An aspartate on a loop just beyond a helix stands out at this site, a negative charge at the edge of a largely nonpolar surface. The target is a DUF982 domain-containing protein from Hyphomicrobiales, possibly just one domain of it, and the binder is an antibody Fv. Every structure and binding effect described here is computed, not measured.

Target sequence: MTERIIGVAAKHPDGGVYSLLAPARHGQILRLVIAAYPDDPNAAHKCIQGFVTDGFRFVGREEARNIADAAGQSSHRDKKLPELFSEDLW

Starting design: VH: EVQLVESGGGLVQPGGSLRLSCAASGFTSNRQIIHWVRKAPGKGLEWVARIEVGTGIKRYADSVKGRFTISADTSKNTAYLQMNSLRAEDTAVYYCSRIVFLFLSLRDYWGQGTLVTVSS VL: DIQMTQSPSSLSASVGDRVTITCRASQDIRYLLAWYQEKPGKAPKLLIYSADILLSGVPSRFSGSRSGTDFTLTISSLQPEDFATYYCQQTGGNPYTFGQGTKVEIK

Predicted starting complex, target first:
Amino acid sequence: MTERIIGVAAKHPDGGVYSLLAPARHGQILRLVIAAYPDDPNAAHKCIQGFVTDGFRFVGREEARNIADAAGQSSHRDKKLPELFSEDLW
Amino acid sequence: EVQLVESGGGLVQPGGSLRLSCAASGFTSNRQIIHWVRKAPGKGLEWVARIEVGTGIKRYADSVKGRFTISADTSKNTAYLQMNSLRAEDTAVYYCSRIVFLFLSLRDYWGQGTLVTVSS
Amino acid sequence: DIQMTQSPSSLSASVGDRVTITCRASQDIRYLLAWYQEKPGKAPKLLIYSADILLSGVPSRFSGSRSGTDFTLTISSLQPEDFATYYCQQTGGNPYTFGQGTKVEIK
């Protein structure tokens, strides 16, 4: 079975990965990051936005694009952008 | 199973001191924010203090600032609330809690509570 | 301090009813509001964080919403296990503040 994208995620420089399953979007994840770092107003901006897979791992937007394409998850929109966005999938 | 267990409550006279412990069992993430919340008899919930483990940042409710100190020992997965100059209005059940935001899991964990009674 | 005005203080309802509880913040707290359920003899349980994000394992009949400084907890079809006291808590500024609570009782 080909690995699939199942949700959105953000990775903080401290190694923390914050994720929610589809149909959540990155806005909700960033609000959780803000809540997780109540004394750092820049915490959300420090995060790398990406996705979580059914292999339970964080992947960045470019790797996520490759995974989604390989699994046939990409939308019918035919823009070959190097980065995946949650709107491409749900 | 992840659990939080409070201990150290009891009966103490006004002006006395107690130290509450909040021990975590099970695996915890590198980053944690641990809170103390209390519920006085006949009253609602009151947030007391928080500590961000790792950075050491601490915050307190105005009602306890200067009298209570929150701390953590990461080697023991335990947070503490040192309560000095206790007053009758500090009588409450004290809970520790944390929220885990990581990796497909948004969950809260609470201890069972420990009773502090401040009375002559 | 940021005050949270929670209403109603109590309500009576039957199983199957739609229940709505509100909190109003005294100043802007963005989305930084949580909803808790408390039952006698038990620790509080977080239901909703950041205004509208359900915690894992919380039934989908619970939902939260925000309009400016007004926040709403809705239980779409009340179940027997939902009779409890509900609290909102703002986490937008120190000290964190709870509303006074809403007791939901069986009619």

Numbering runs sequentially along each chain, not by an antibody scheme. The starting design is our first working design.

Problem: Light-chain I53, in CDR-L2, rests against target L20, Q28 and L32. Does I53->H confer improved predicted recognition of the target?

Solution: No, predicted recognition worsens sharply, and I53 stays. The variant has no reliable placement on the target. A flat, polar ring probably suits the target's leucines poorly.

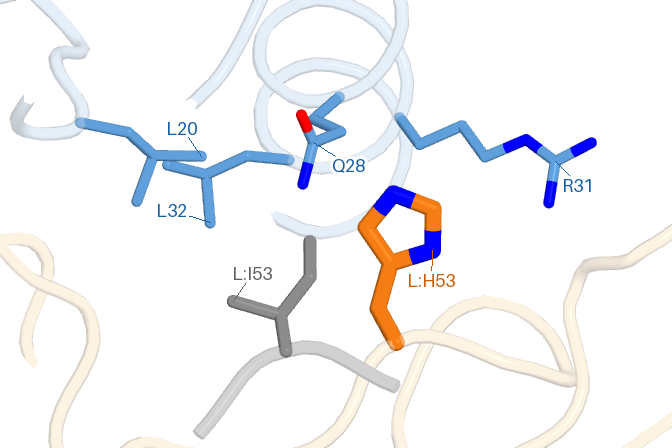
Light-chain I53->H near target L20, Q28, R31 and L32, with the old side chain gray, the new one orange and target residues blue. Throughout, dashed lines are the polar contacts of just the one model drawn; only those that persist from model to model count as bonds in the text.

Problem: Heavy-chain R50, in CDR-H2, lies against target P38 and forms a salt bridge with D39. What does R50->S do to modelled binding?

Solution: It weakens modelled binding greatly, so we keep R50. The complex becomes too uncertain to read, but serine plainly lacks arginine's reach and charge.

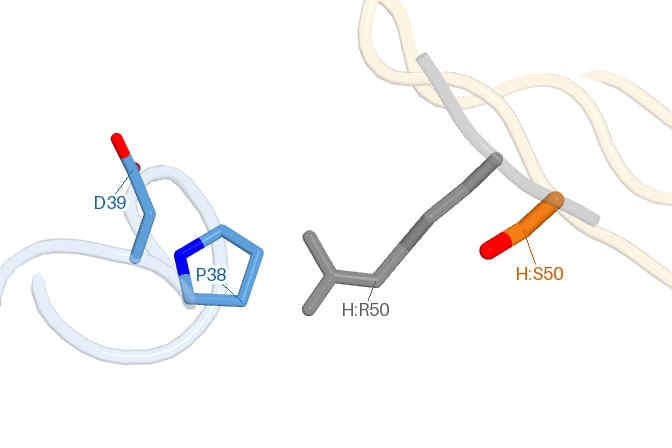
Heavy-chain R50->S beside target P38 and D39.

Problem: Heavy-chain R59, also in CDR-H2, makes its own salt bridge with target D39. Say we engineer R59->Y into the binder. Gain, loss, or no real change in predicted binding?

Solution: A predicted loss, and R59 remains. No dependable pose emerges. The missing charge may matter particularly because heavy-chain E52 sits near D39 and would repel it.

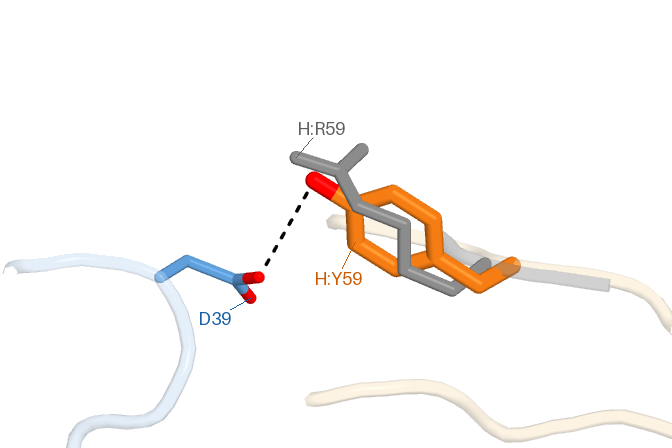
Heavy-chain R59->Y beside target D39.

Problem: Heavy-chain L104, in CDR-H3, nestles against target L21, V52 and F56, while its backbone hydrogen-bonds to S19. Claim: the L104->K variant and the working design are predicted to bind about equally. True or false?

Solution: False; the variant is predicted to bind far worse and is dropped. Its position on the target is unresolved. Burying a charge among these nonpolar side chains is likely costly.

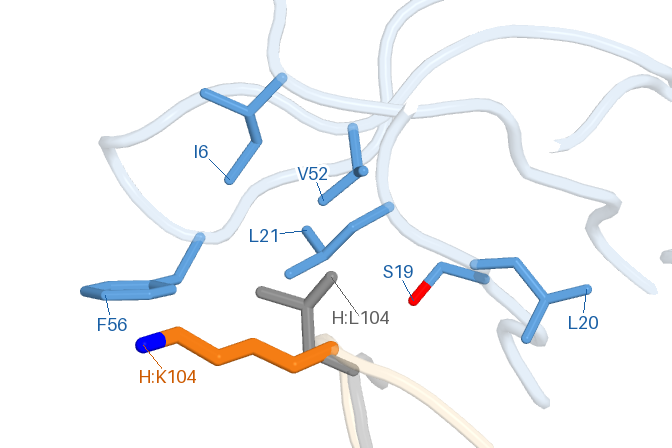
Heavy-chain L104->K among target I6, S19, L20, L21, V52 and F56.

Problem: Heavy-chain L102, in CDR-H3, leans on target G16 and Y18. Predict the consequence of L102->G for target engagement.

Solution: Probably stronger engagement, and the variant becomes the working design. Glycine only grazes target V17, so added contact does not explain the gain. Perhaps the loop settles more easily with less bulk and a freer backbone.

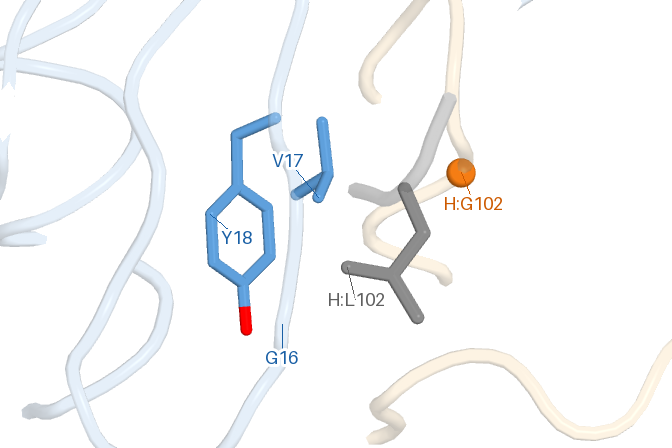
Heavy-chain L102->G near target G16, V17 and Y18.

Problem: Neighboring heavy-chain F103 now touches target V17, V52, F56 and R57, with a backbone hydrogen bond to S19. Does F103->Y improve computed recognition?

Solution: No, computed recognition worsens, and phenylalanine stays. Tyrosine touches the same residues, but the bond to S19 disappears. Accommodating the hydroxyl may nudge the loop out of place.

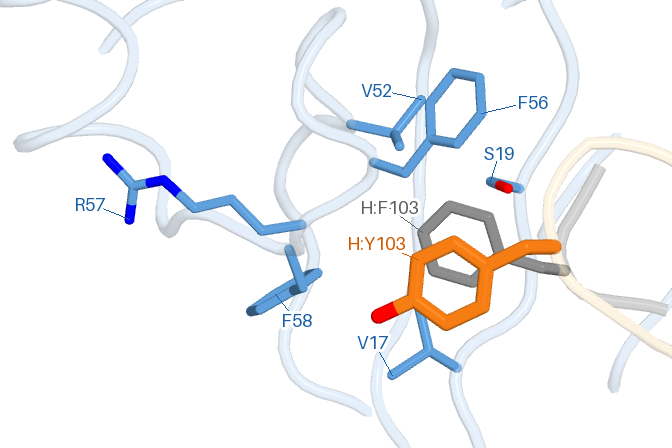
Heavy-chain F103->Y among target V17, S19, V52, F56 and R57.

Problem: Heavy-chain F101, in CDR-H3, sits against target Y18, L32 and A36. What is F101->H expected to do to binding?

Solution: It strengthens predicted binding, so H101 joins G102 in the working design. Histidine keeps the same neighbors, while contacts shift farther along the loop. Heavy-chain L104 picks up target I6, S19 and L20 and leaves F56, and heavy-chain F103 leaves V17 and R57. The smaller ring may let the loop seat itself better.

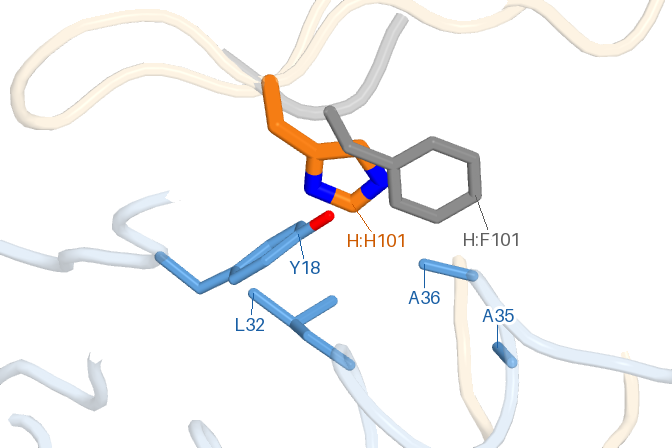
Heavy-chain F101->H near target Y18, L32, A35 and A36.

Problem: Heavy-chain R50 still contacts target P38 and pairs with D39. Suppose we introduce R50->Y. Gain, loss, or no real change in modelled binding?

Solution: A large modelled loss, so arginine is retained. The variant cannot be placed with confidence. Small serine and bulky tyrosine both fare badly here, which points to the charge they both lack.

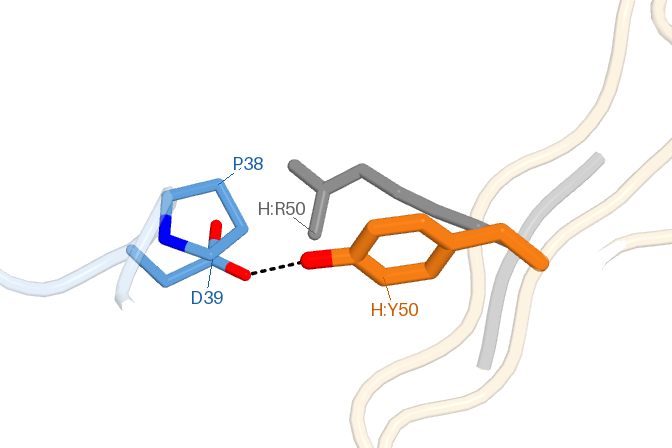
Heavy-chain R50->Y beside target P38 and D39.

Problem: Light-chain S50, in CDR-L2, only brushes target R31 and L32 in the working design. Claim: the S50->W variant and the working design have about equal predicted binding. True or false?

Solution: False; predicted binding is much weaker, and S50 stays. No trustworthy complex results. Light contact need not mean spare room, and tryptophan probably crowds the target helix.

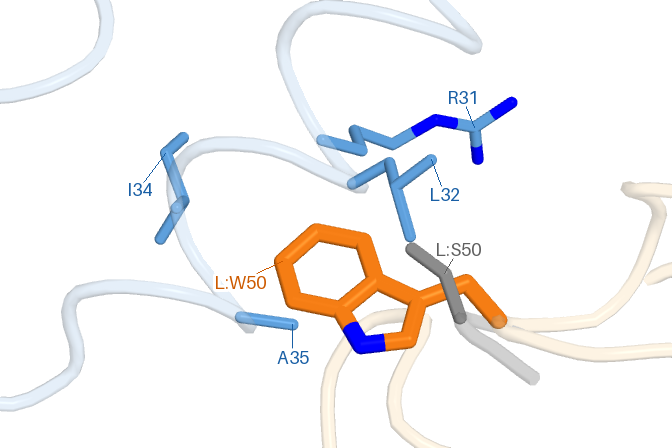
Light-chain S50->W near target R31, L32, I34 and A35.

Problem: Light-chain I53 now contacts target Q28 and L32. Predict how I53->L affects engagement.

Solution: Probably much weaker engagement, so we keep isoleucine. Leucine holds on to target Q28 but loses L32. Meanwhile heavy-chain L104 trades target S19 and L20 for F56, and heavy-chain F103 regains R57. Taken with the histidine result, this suggests that isoleucine's branched shape matters as well as its nonpolar character.

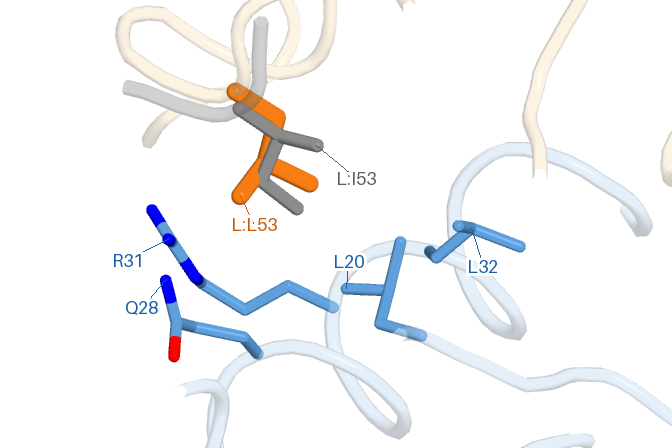
Light-chain I53->L near target L20, Q28, R31 and L32.

Problem: With H101 in place, heavy-chain F103 lies against target V52 and F56. Does F103->Y confer better predicted recognition in this setting?

Solution: No, predicted recognition falls steeply, and the variant is set aside. This time even its pose is in doubt. Both loop arrangements seem to disfavor a hydroxyl on this ring, plausibly because its surroundings are largely nonpolar.

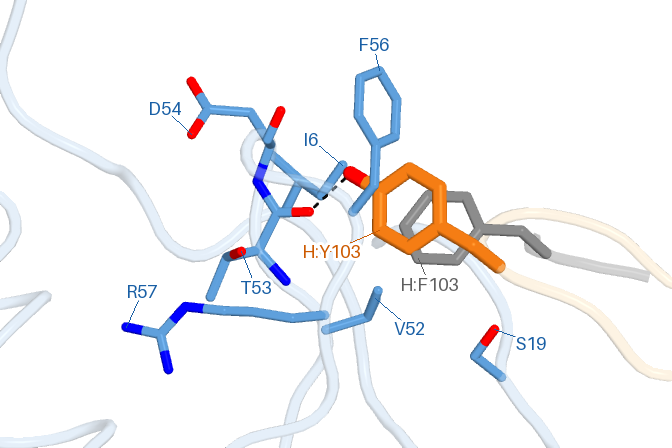
Heavy-chain F103->Y near target I6, S19, V52, F56 and R57.

Problem: Light-chain S50 still makes glancing contact with target R31 and L32. What does S50->Y do to computed binding?

Solution: It weakens computed binding severely, and serine remains. The binding arrangement is again uncertain. Tyrosine offers a hydroxyl as serine does, yet fares like tryptophan, so size is the likely obstacle.

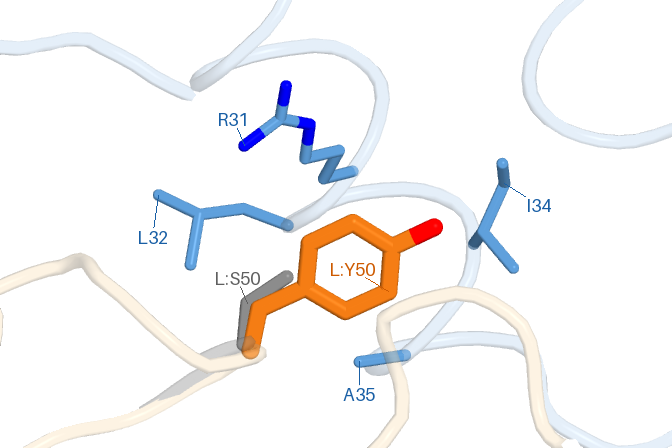
Light-chain S50->Y near target R31, L32, I34 and A35.

Problem: Light-chain Y49, a framework residue just before CDR-L2, presses on target L32 and A35. Say we make Y49->L. Gain, loss, or no real change in expected binding?

Solution: An expected gain, and L49 enters the working design. Leucine only skims the same residues, so the contacts alone do not account for it. A smaller side chain may ease crowding against the helix.

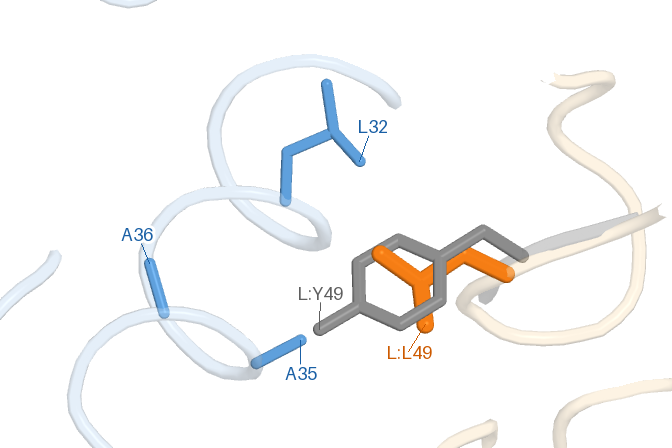
Light-chain Y49->L near target L32, A35 and A36.

Problem: Light-chain Y31, in CDR-L1, lies along target R31. Claim: the Y31->Q variant is predicted to bind about as well as the working design. True or false?

Solution: False; it is predicted to bind worse, so Y31 stays. Glutamine keeps the contact and adds a hydrogen bond to target R31, and heavy-chain R31 gains a salt bridge with target D14. These additions evidently do not compensate, perhaps because an aromatic face is a better partner for the target's arginine.

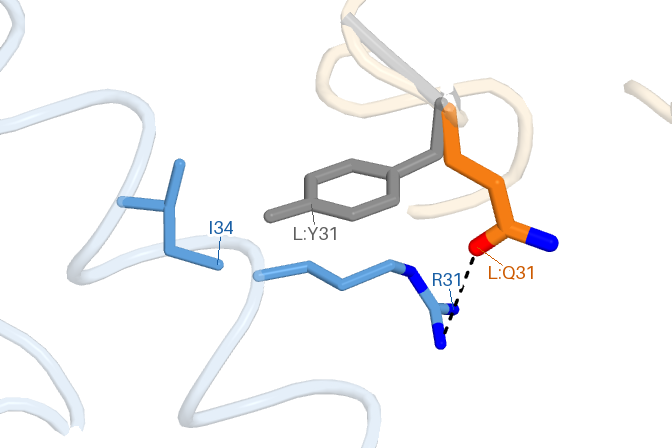
Light-chain Y31->Q near target R31 and I34.

Problem: Heavy-chain R31, in CDR-H1, hydrogen-bonds to the backbone of target A36 and rests on Y37. Predict the effect of R31->K on engagement.

Solution: Probably no change in engagement, and the working design keeps arginine. Lysine contacts target D14 instead, while light-chain L49 settles against target A35. The new contacts may offset the old, or this position may simply contribute little.

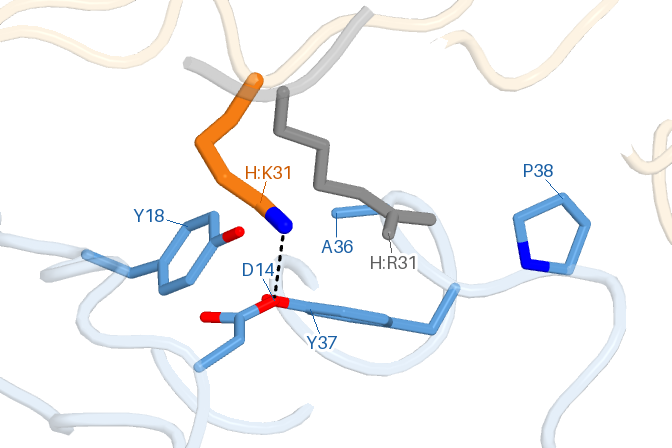
Heavy-chain R31->K near target D14, Y18, A36, Y37 and P38.

The best design overall carries heavy-chain F101->H + L102->G and light-chain Y49->L. It has a confidently modelled interface and is predicted to bind far better than the starting design.

Final design: VH: EVQLVESGGGLVQPGGSLRLSCAASGFTSNRQIIHWVRKAPGKGLEWVARIEVGTGIKRYADSVKGRFTISADTSKNTAYLQMNSLRAEDTAVYYCSRIVHGFLSLRDYWGQGTLVTVSS VL: DIQMTQSPSSLSASVGDRVTITCRASQDIRYLLAWYQEKPGKAPKLLILSADILLSGVPSRFSGSRSGTDFTLTISSLQPEDFATYYCQQTGGNPYTFGQGTKVEIK

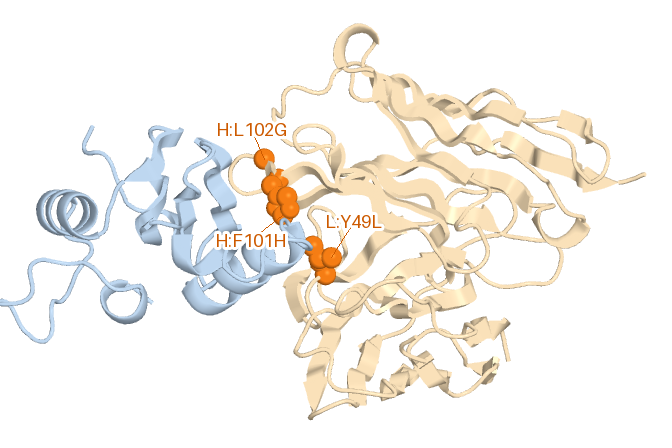
The whole final complex, with the target pale blue, the binder pale orange and the side chains that differ from the start shown as orange spheres.

For this target, the predictions favor arginines at heavy-chain 50 and 59 facing target D39. They favor nonpolar side chains on the target's strands, with heavy-chain F103 against V52 and F56, and heavy-chain L104 against I6, L20, L21 and V52. Along the target helix, they favor isoleucine at light-chain 53 against Q28 and L32, a small serine at light-chain 50, and an aromatic ring at light-chain 31 against target R31, which also pairs with light-chain D52.

Smaller side chains are preferred at heavy-chain 101 and 102 and light-chain 49, while heavy-chain 31 accepts arginine or lysine. The predictions argue against removing the positive charges near target D39, putting a charge at heavy-chain 104 or a hydroxyl on the ring at heavy-chain 103, placing large rings at light-chain 50, or reshaping light-chain I53, even to leucine.